Client: The target is a DUF2203 domain-containing protein from Planctomycetia. Its site mixes greasy side chains with charged groups and exposed backbone, so how does a binder cover the nonpolar surface without leaving polar atoms stranded? I have a 66-residue minibinder to start from.

Target sequence: MLPLVRSIATDIAEVFRNVTGRRTDLHRLFRKGTTLSSGPLYDDELAESRADLQEEYEKIWRYRAELESLGVFLRQTEEGGIEFPTIVNGREAFFSWRTGEKTVQFWRFADMPYSTRRSELPTAE

Starting binder: SKELESLKRQKESAKNARRRFVKSFAKRNPSPEAVEELKELLSGPVKILEKSEKRVEKQLAKEAAQ

Backbone model:
């Protein structure tokens, strides 16, 4: 069984996939209502689909809060990208990890964009 | 050599960065399993630099023997 941090990040990535699928289904259902007859059954199905999507977003919010209570930050939901704050050479930095990576192998300074994550740590001053 | 000294400094920086976060994480009173998971998850940079350091030391010893 994976430890807590890996498990939360993996669950977030799965929820994101569910969100993507439910958004696709909702768009299809909406198109049916604009091109086909609608009625109480369609309206009920549409409302249920929107509520299911809302529930998935609420799961992501709760997982994000759990990570933050551990001092860990969700940066990218799609791949469960998380970061761990630290200090390098007196500057705020993050270790950067995503699901599928065995260990943390990337980092960045906090004032740089997430896209600048790299494998080479700077030397200590 | 300059390369070896740079790798040693990078390794110490990685160890300090890992120690700092683990210390902060432990203050949140997590389970012992969570602490051990975190230590292992953050071990990558130190292990990579140790391997690079050993490789450079081996190359320097080989060059000195020539």
């Amino acid at each position: 069984m994976l430890p807590l941090v890996r498990s939360i990040a993996t669950d977030i990535a799965e929820v994101f996939r569910n969100v993507t699928g439910r958004r696709t289904d909702l768009h299809r259902l909406f198109r049916k209502g604009t091109t086909l007859s609608s009625g109480p059954l369609y309206d009920d199905e549409l409302a249920e689909s929107r509520a299911d999507l809302q529930e998935e977003y609420e799961k992501i919010w709760r997982y994000r809060a759990e990570l933050e209570s551990l001092g860990v930050f969700l940066r990218q939901t799609e791949e469960g990208g998380i970061e761990f704050p630290t200090i390098v050479n007196g500057r705020e930095a993050f270790f950067s990890w995503r699901t599928g990576e065995k260990t943390v192998q990337f980092w960045r300074f906090a004032d740089m964009p997430y896209s600048t994550r790299r494998s080479e740590l700077p030397t200590a001053e | 050599s300059k390369e070896l000294e740079s790798l040693k400094r990078q390794k110490e920086s990685a160890k300090n960065a890992r120690r700092r976060f683990v210390k902060s994480f432990a203050k949140r009173n997590p389970s012992p399993e969570a602490v051990e998971e975190l230590k292992e998850l953050l071990s990558g940079p130190v292990k990579i630099l140790e391997k690079s350091e050993k490789r450079v030391e081996k190359q320097l010893a080989k060059e000195a023997a020539q």

Consultant: All structures and binding verdicts here come from computation, not experiment. Each step mutates the best design so far, the current lead, and is judged against it.

Client: The first step changes the binder's E to K at position 33 and S to A at position 52. What happens?

Consultant: Both sit in helix 2, with no contacts to describe because the starting binder cannot be placed reliably. The pair is favored by the calculation and becomes the current lead. Neither new residue touches the target consistently, so contacts don't explain the gain, and this step can't divide the credit.

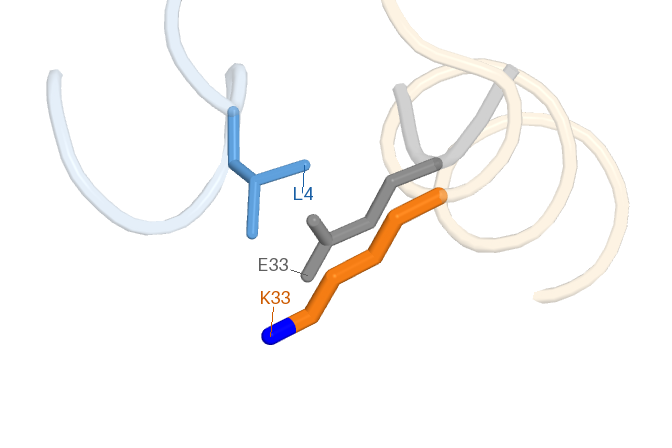
E to K at binder position 33, with the old side chain gray, the new one orange and the target, here L4, blue. Dashes in these pictures mark polar contacts in a single prediction; the description keeps to bonds found in a majority of the models.

Client: What about R to G at position 28?

Consultant: This loop arginine lies against target S69 and L70 and hydrogen bonds to the S69 backbone. Glycine is far inferior by the score. The binder no longer has a dependable placement, probably because glycine removes those side-chain contacts and loosens the loop.

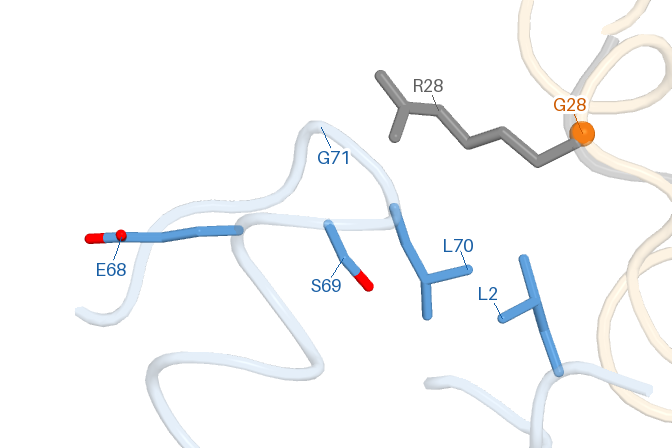
R to G at position 28, overlaid on the earlier pose near target S69 and L70.

Client: And R to K at position 18?

Consultant: Binder R18, in helix 1, only grazes target F95. The calculation strongly disfavors lysine and finds no clear binding mode. The charge is unchanged, and such a faint contact doesn't account for so large a loss.

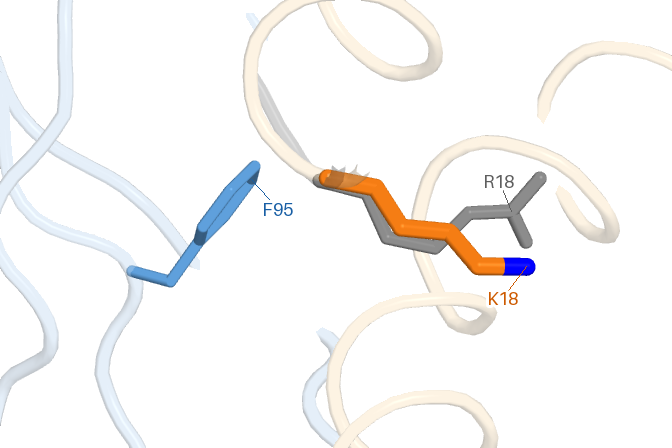
R to K at position 18, overlaid on the earlier pose near target F95.

Client: How does P to L at position 30 fare?

Consultant: The loop proline has no lasting contact with the target. Leucine is far superior by the score and joins the current lead. It packs against target L67 and L70, and the binder shifts. Binder L7 and Q10 now reach target P122, and Q10 hydrogen bonds to the T123 backbone, while binder S13 and A17 give up their bonds to target N89 and T86. Leucine plausibly anchors the loop on a nonpolar patch, though removing proline's backbone constraint may also contribute.

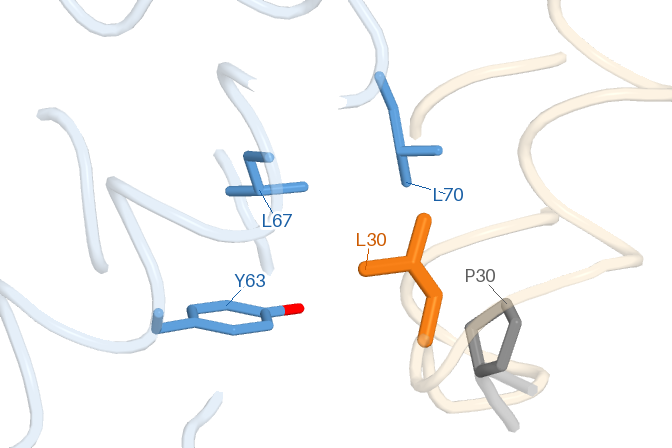
P to L at position 30, with the old binder overlaid on the new pose near target Y63, L67 and L70.

Client: What does S to T at position 13 do?

Consultant: Binder S13, in helix 1, brushes target I87. Threonine is heavily disfavored by the calculation. It only skims target T86 and I87, while target V72 trades contact with binder L38 for binder F21. These small changes offer no clear explanation.

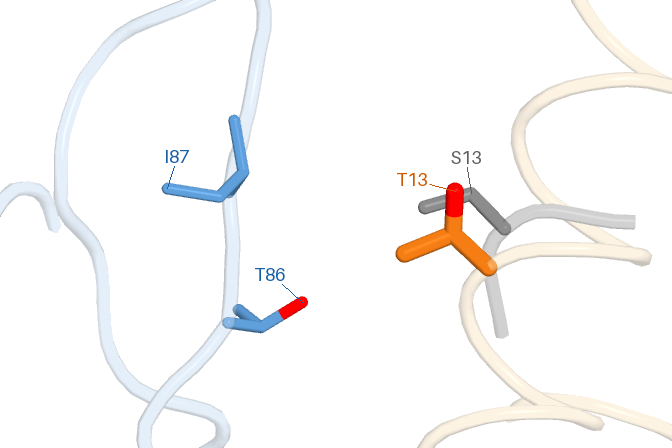
S to T at position 13, beside target T86 and I87.

Client: Suppose we combine F to Y at position 21 with L to R at position 41?

Consultant: Binder F21, in helix 1, rests on target G71, F84 and P85. Binder L41, in helix 2, packs against target R6, F84 and W97 and shares a backbone hydrogen bond with V104. By the score, the pair is far inferior. No reliable pose remains. Both mutations bring polar groups to a largely nonpolar patch, so either could be responsible.

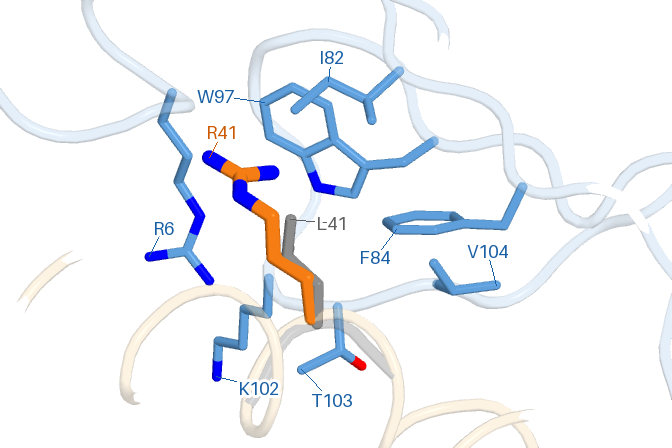
L to R at position 41, overlaid on the earlier pose near target R6, F84, W97 and V104.

Client: What comes of L to S at position 30?

Consultant: This leucine covers target L67 and L70. Serine is strongly disfavored by the calculation, which cannot settle on a placement. A small polar side chain presumably cannot replace the packing among three leucines.

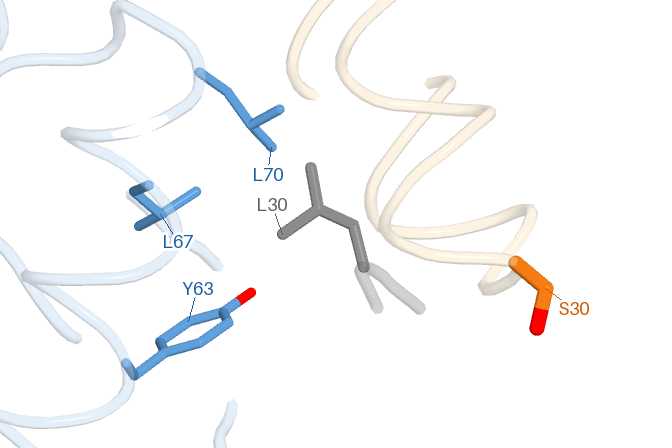
L to S at position 30, overlaid on the earlier pose near target Y63, L67 and L70.

Client: And K to E at position 33?

Consultant: Binder K33 makes only glancing contact with target L4. Restoring glutamate is far inferior by the score. It grazes L4 too, but binder E37 and L38 lose their packing on target V5, and binder Q10 leaves P122, although binder L41 gains T103. So lysine matters in its own right in the current lead. Its charge may help position helix 2, but its direct contacts don't show how.

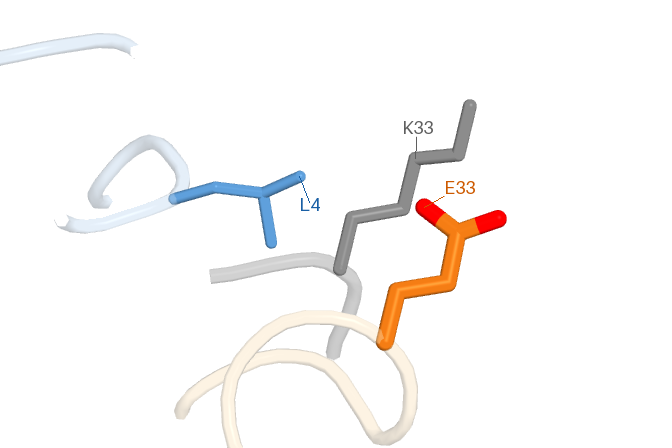
K to E at position 33, beside target L4.

Client: How about L to N at position 30 with L to F at position 38?

Consultant: Binder L30 sits on target L67 and L70, and binder L38, in helix 2, on target V5, V72 and F84. The calculation disfavors this pair by a wide margin. N30 has no stable contact, while F38 keeps V5 and F84. Binder F25 also loses target V72, and binder A52 loses P122. A lost loop anchor would fit the serine result, but the bulkier F38 may share the blame.

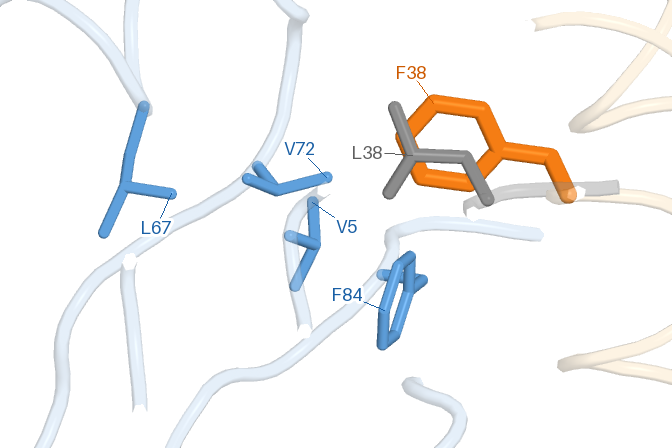
L to F at position 38, among target V5, L67, V72 and F84.

Client: What happens with P to F at position 45?

Consultant: This helix 2 proline nestles against target F95, V104 and L121. Phenylalanine is much inferior by the score, leaving no trustworthy pose. Its ring may be too large for the space, or proline may give the helix a shape that suits the site.

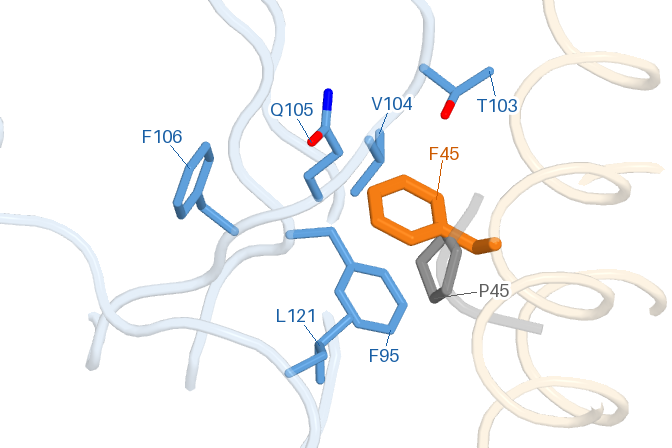
P to F at position 45, overlaid on the earlier pose near target F95, V104 and L121.

Client: And N to R at position 29?

Consultant: The loop asparagine just reaches target E66. Arginine is disfavored by the calculation. It finds no steady partner despite that acid, while binder L38 loses target V72 and binder L41 loses F84. The loop change may disturb how helix 2 sits.

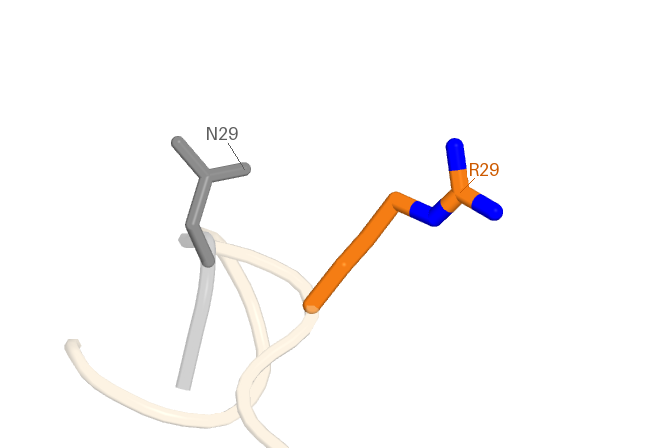
N to R at position 29, with the old binder overlaid on the new pose and no target residue close enough to draw.

Client: What about S to A at position 13 plus E to R at position 37?

Consultant: Binder S13 lightly touches target I87. Binder E37, in helix 2, lies against target L4, V5 and R6, hydrogen bonds to the backbone of the latter two, and forms a salt bridge with R6. This variant is far inferior by the score. The pose shifts, A13 has no consistent contact, and R37 rests on target A9 instead. Arginine can neither accept those hydrogen bonds nor pair with R6, a likely cause, though the two mutations aren't separated.

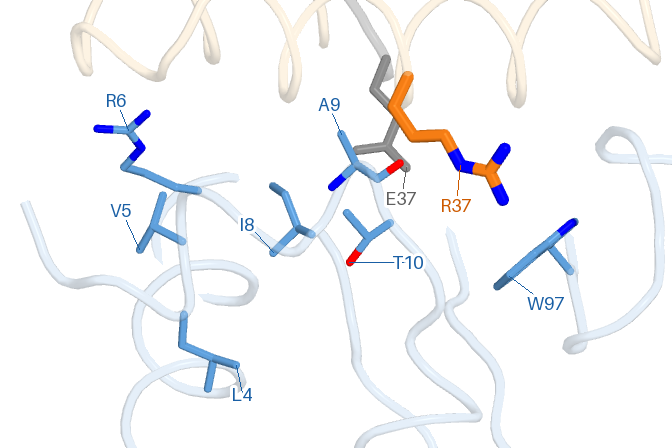
E to R at position 37, near target L4, V5, R6 and A9.

Client: How does L to F at position 49 turn out?

Consultant: Binder L49, in helix 2, leans on target P122. The calculation strongly disfavors phenylalanine. The ring touches both L121 and P122, and helix 1 gains contacts with target I87, V88 and F95. However, binder Q10 loses P122 and both hydrogen bonds to target T123. The added bulk seems to displace interactions worth more than those it brings.

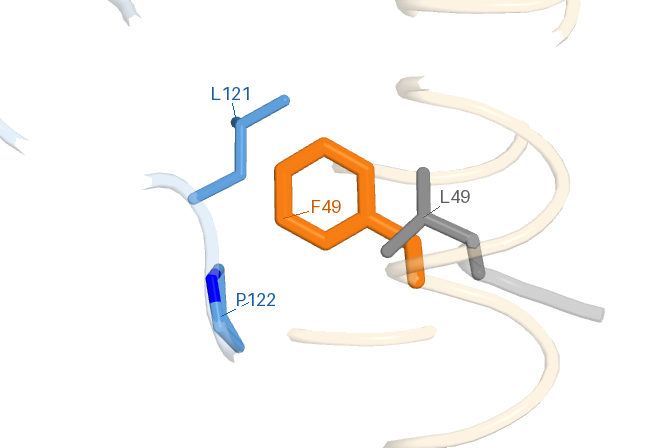
L to F at position 49, beside target L121 and P122.

Client: And F to N at position 25 with L to A at position 38?

Consultant: Binder F25, in helix 1, covers target L70 and V72, while binder L38 meets V5, V72 and F84. The combination is inferior by the score. N25 keeps only L70, A38 scarcely reaches V5 and F84, and binder F21 loses target G71 and P85. Thinner nonpolar packing probably outweighs new contacts at target T86 and I87, with each mutation's share unknown.

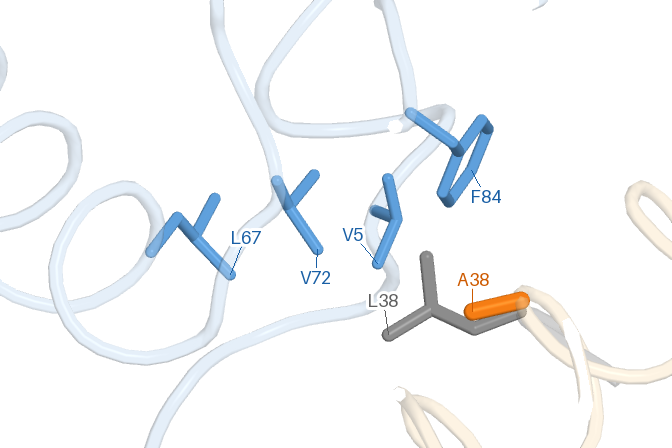
L to A at position 38, among target V5, L67, V72 and F84.

Client: What does L to A at position 41 do?

Consultant: This leucine packs against target R6, F84 and W97, with its backbone bonded to V104. Alanine is sharply disfavored by the calculation, and the placement becomes uncertain. Alanine has the same backbone groups, so the leucine side chain is probably what holds this region in place.

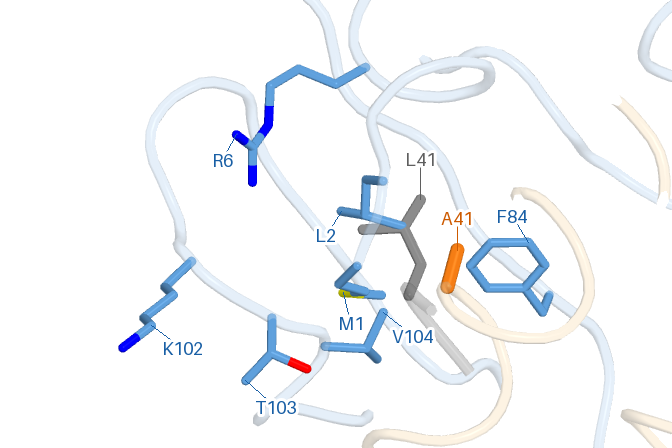
L to A at position 41, overlaid on the earlier pose near target R6, F84 and V104.

Client: What about Q to M at position 10?

Consultant: Binder Q10, in helix 1, lies along target P122 and T123, hydrogen bonding to both the backbone and side chain of T123. By the score, methionine is far inferior. No convincing pose emerges. Methionine is similar in length but lacks the amide, which suggests that the hydrogen bonds matter.

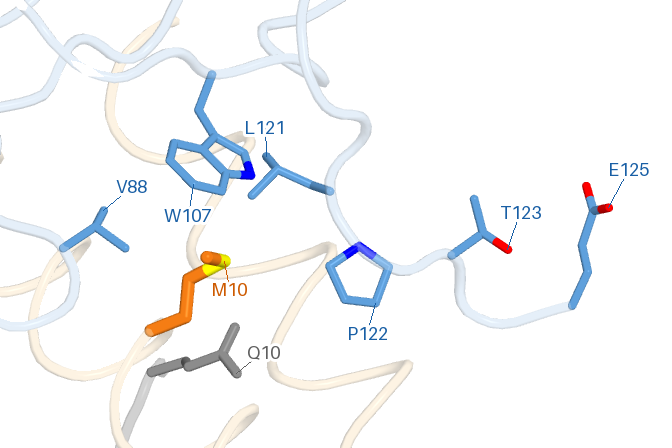
Q to M at position 10, overlaid on the earlier pose near target P122 and T123.

Client: Suppose we pair F to M at position 25 with L to R at position 41?

Consultant: Binder F25 contacts target L70 and V72, and binder L41 contacts R6, F84, W97 and the V104 backbone. The calculation heavily disfavors the pair and yields no reliable placement. Both variants carrying R41 behave this way, consistent with a cost for burying positive charge beside target R6, but neither isolates it.

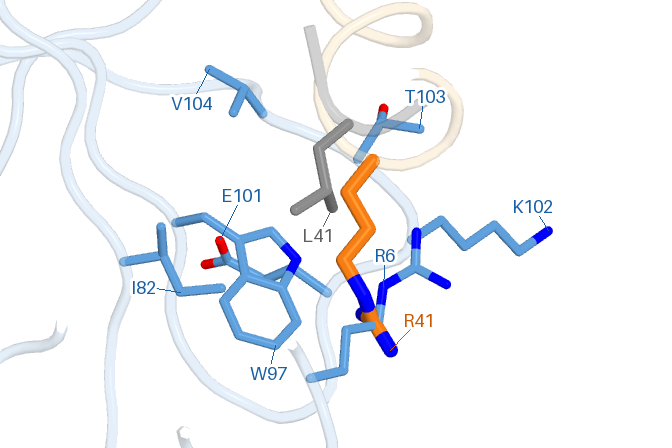
L to R at position 41, overlaid on the earlier pose near target R6, W97 and V104.

Client: And A to T at position 17?

Consultant: Binder A17, in helix 1, has only faint contact with target T86 and F95. Threonine is superior by the score and enters the current lead. It packs against both and hydrogen bonds to T86. Binder R20 also gains a bond to the target's P85 backbone, and binder F21 reaches V72. Threonine likely suits this mixed spot by offering both a hydroxyl and a methyl group.

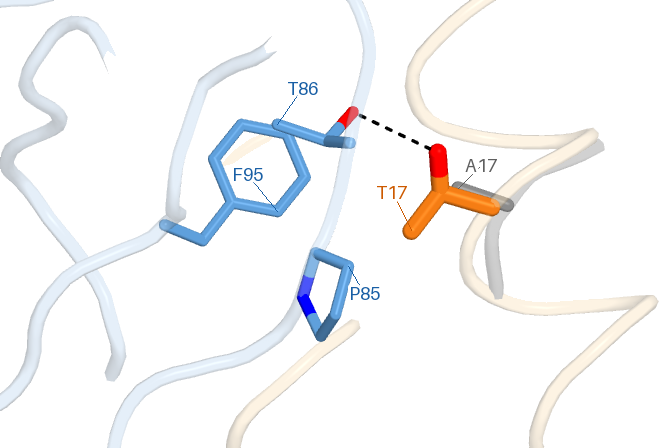
A to T at position 17, beside target P85, T86 and F95.

Client: Which design comes out best overall?

Consultant: The one carrying K33, A52, L30 and T17. It is far superior to the start by the score, and its interface is confidently predicted.

Final binder: SKELESLKRQKESAKNTRRRFVKSFAKRNLSPKAVEELKELLSGPVKILEKAEKRVEKQLAKEAAQ

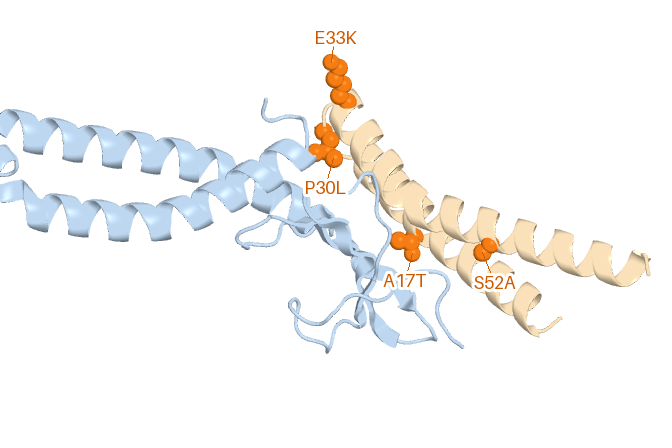
The whole final complex, with the target pale blue, the binder pale orange and side chains that differ from the start as orange spheres.

Client: So what does this target want from a binder?

Consultant: The predictions favor a closely fitted nonpolar center. Binder F21, L38, L41 and L42 gather around target F84, while binder F25 and L30 cover the patch around L70. The compact binder P45 meets target F95, V104 and L121, and binder L49 meets P122. Single mutations support leucine at 30, 41 and 49 and proline at 45, whereas the evidence for 21, 25 and 38 comes only from pairs.

Around that center, they favor polar side chains with specific partners: binder Q10 with target T123, T17 with T86, and probably E37 with R6 and the nearby backbone. They also prefer keeping binder R28 against target L70, along with binder S13, R18 and K33, whose roles are less clear.

For predicted binding, avoid small or polar replacements for the leucines at 30 and 41, aromatic bulk at 45 and 49, loss of the amide at 10, and charge reversal at 33 and probably 37.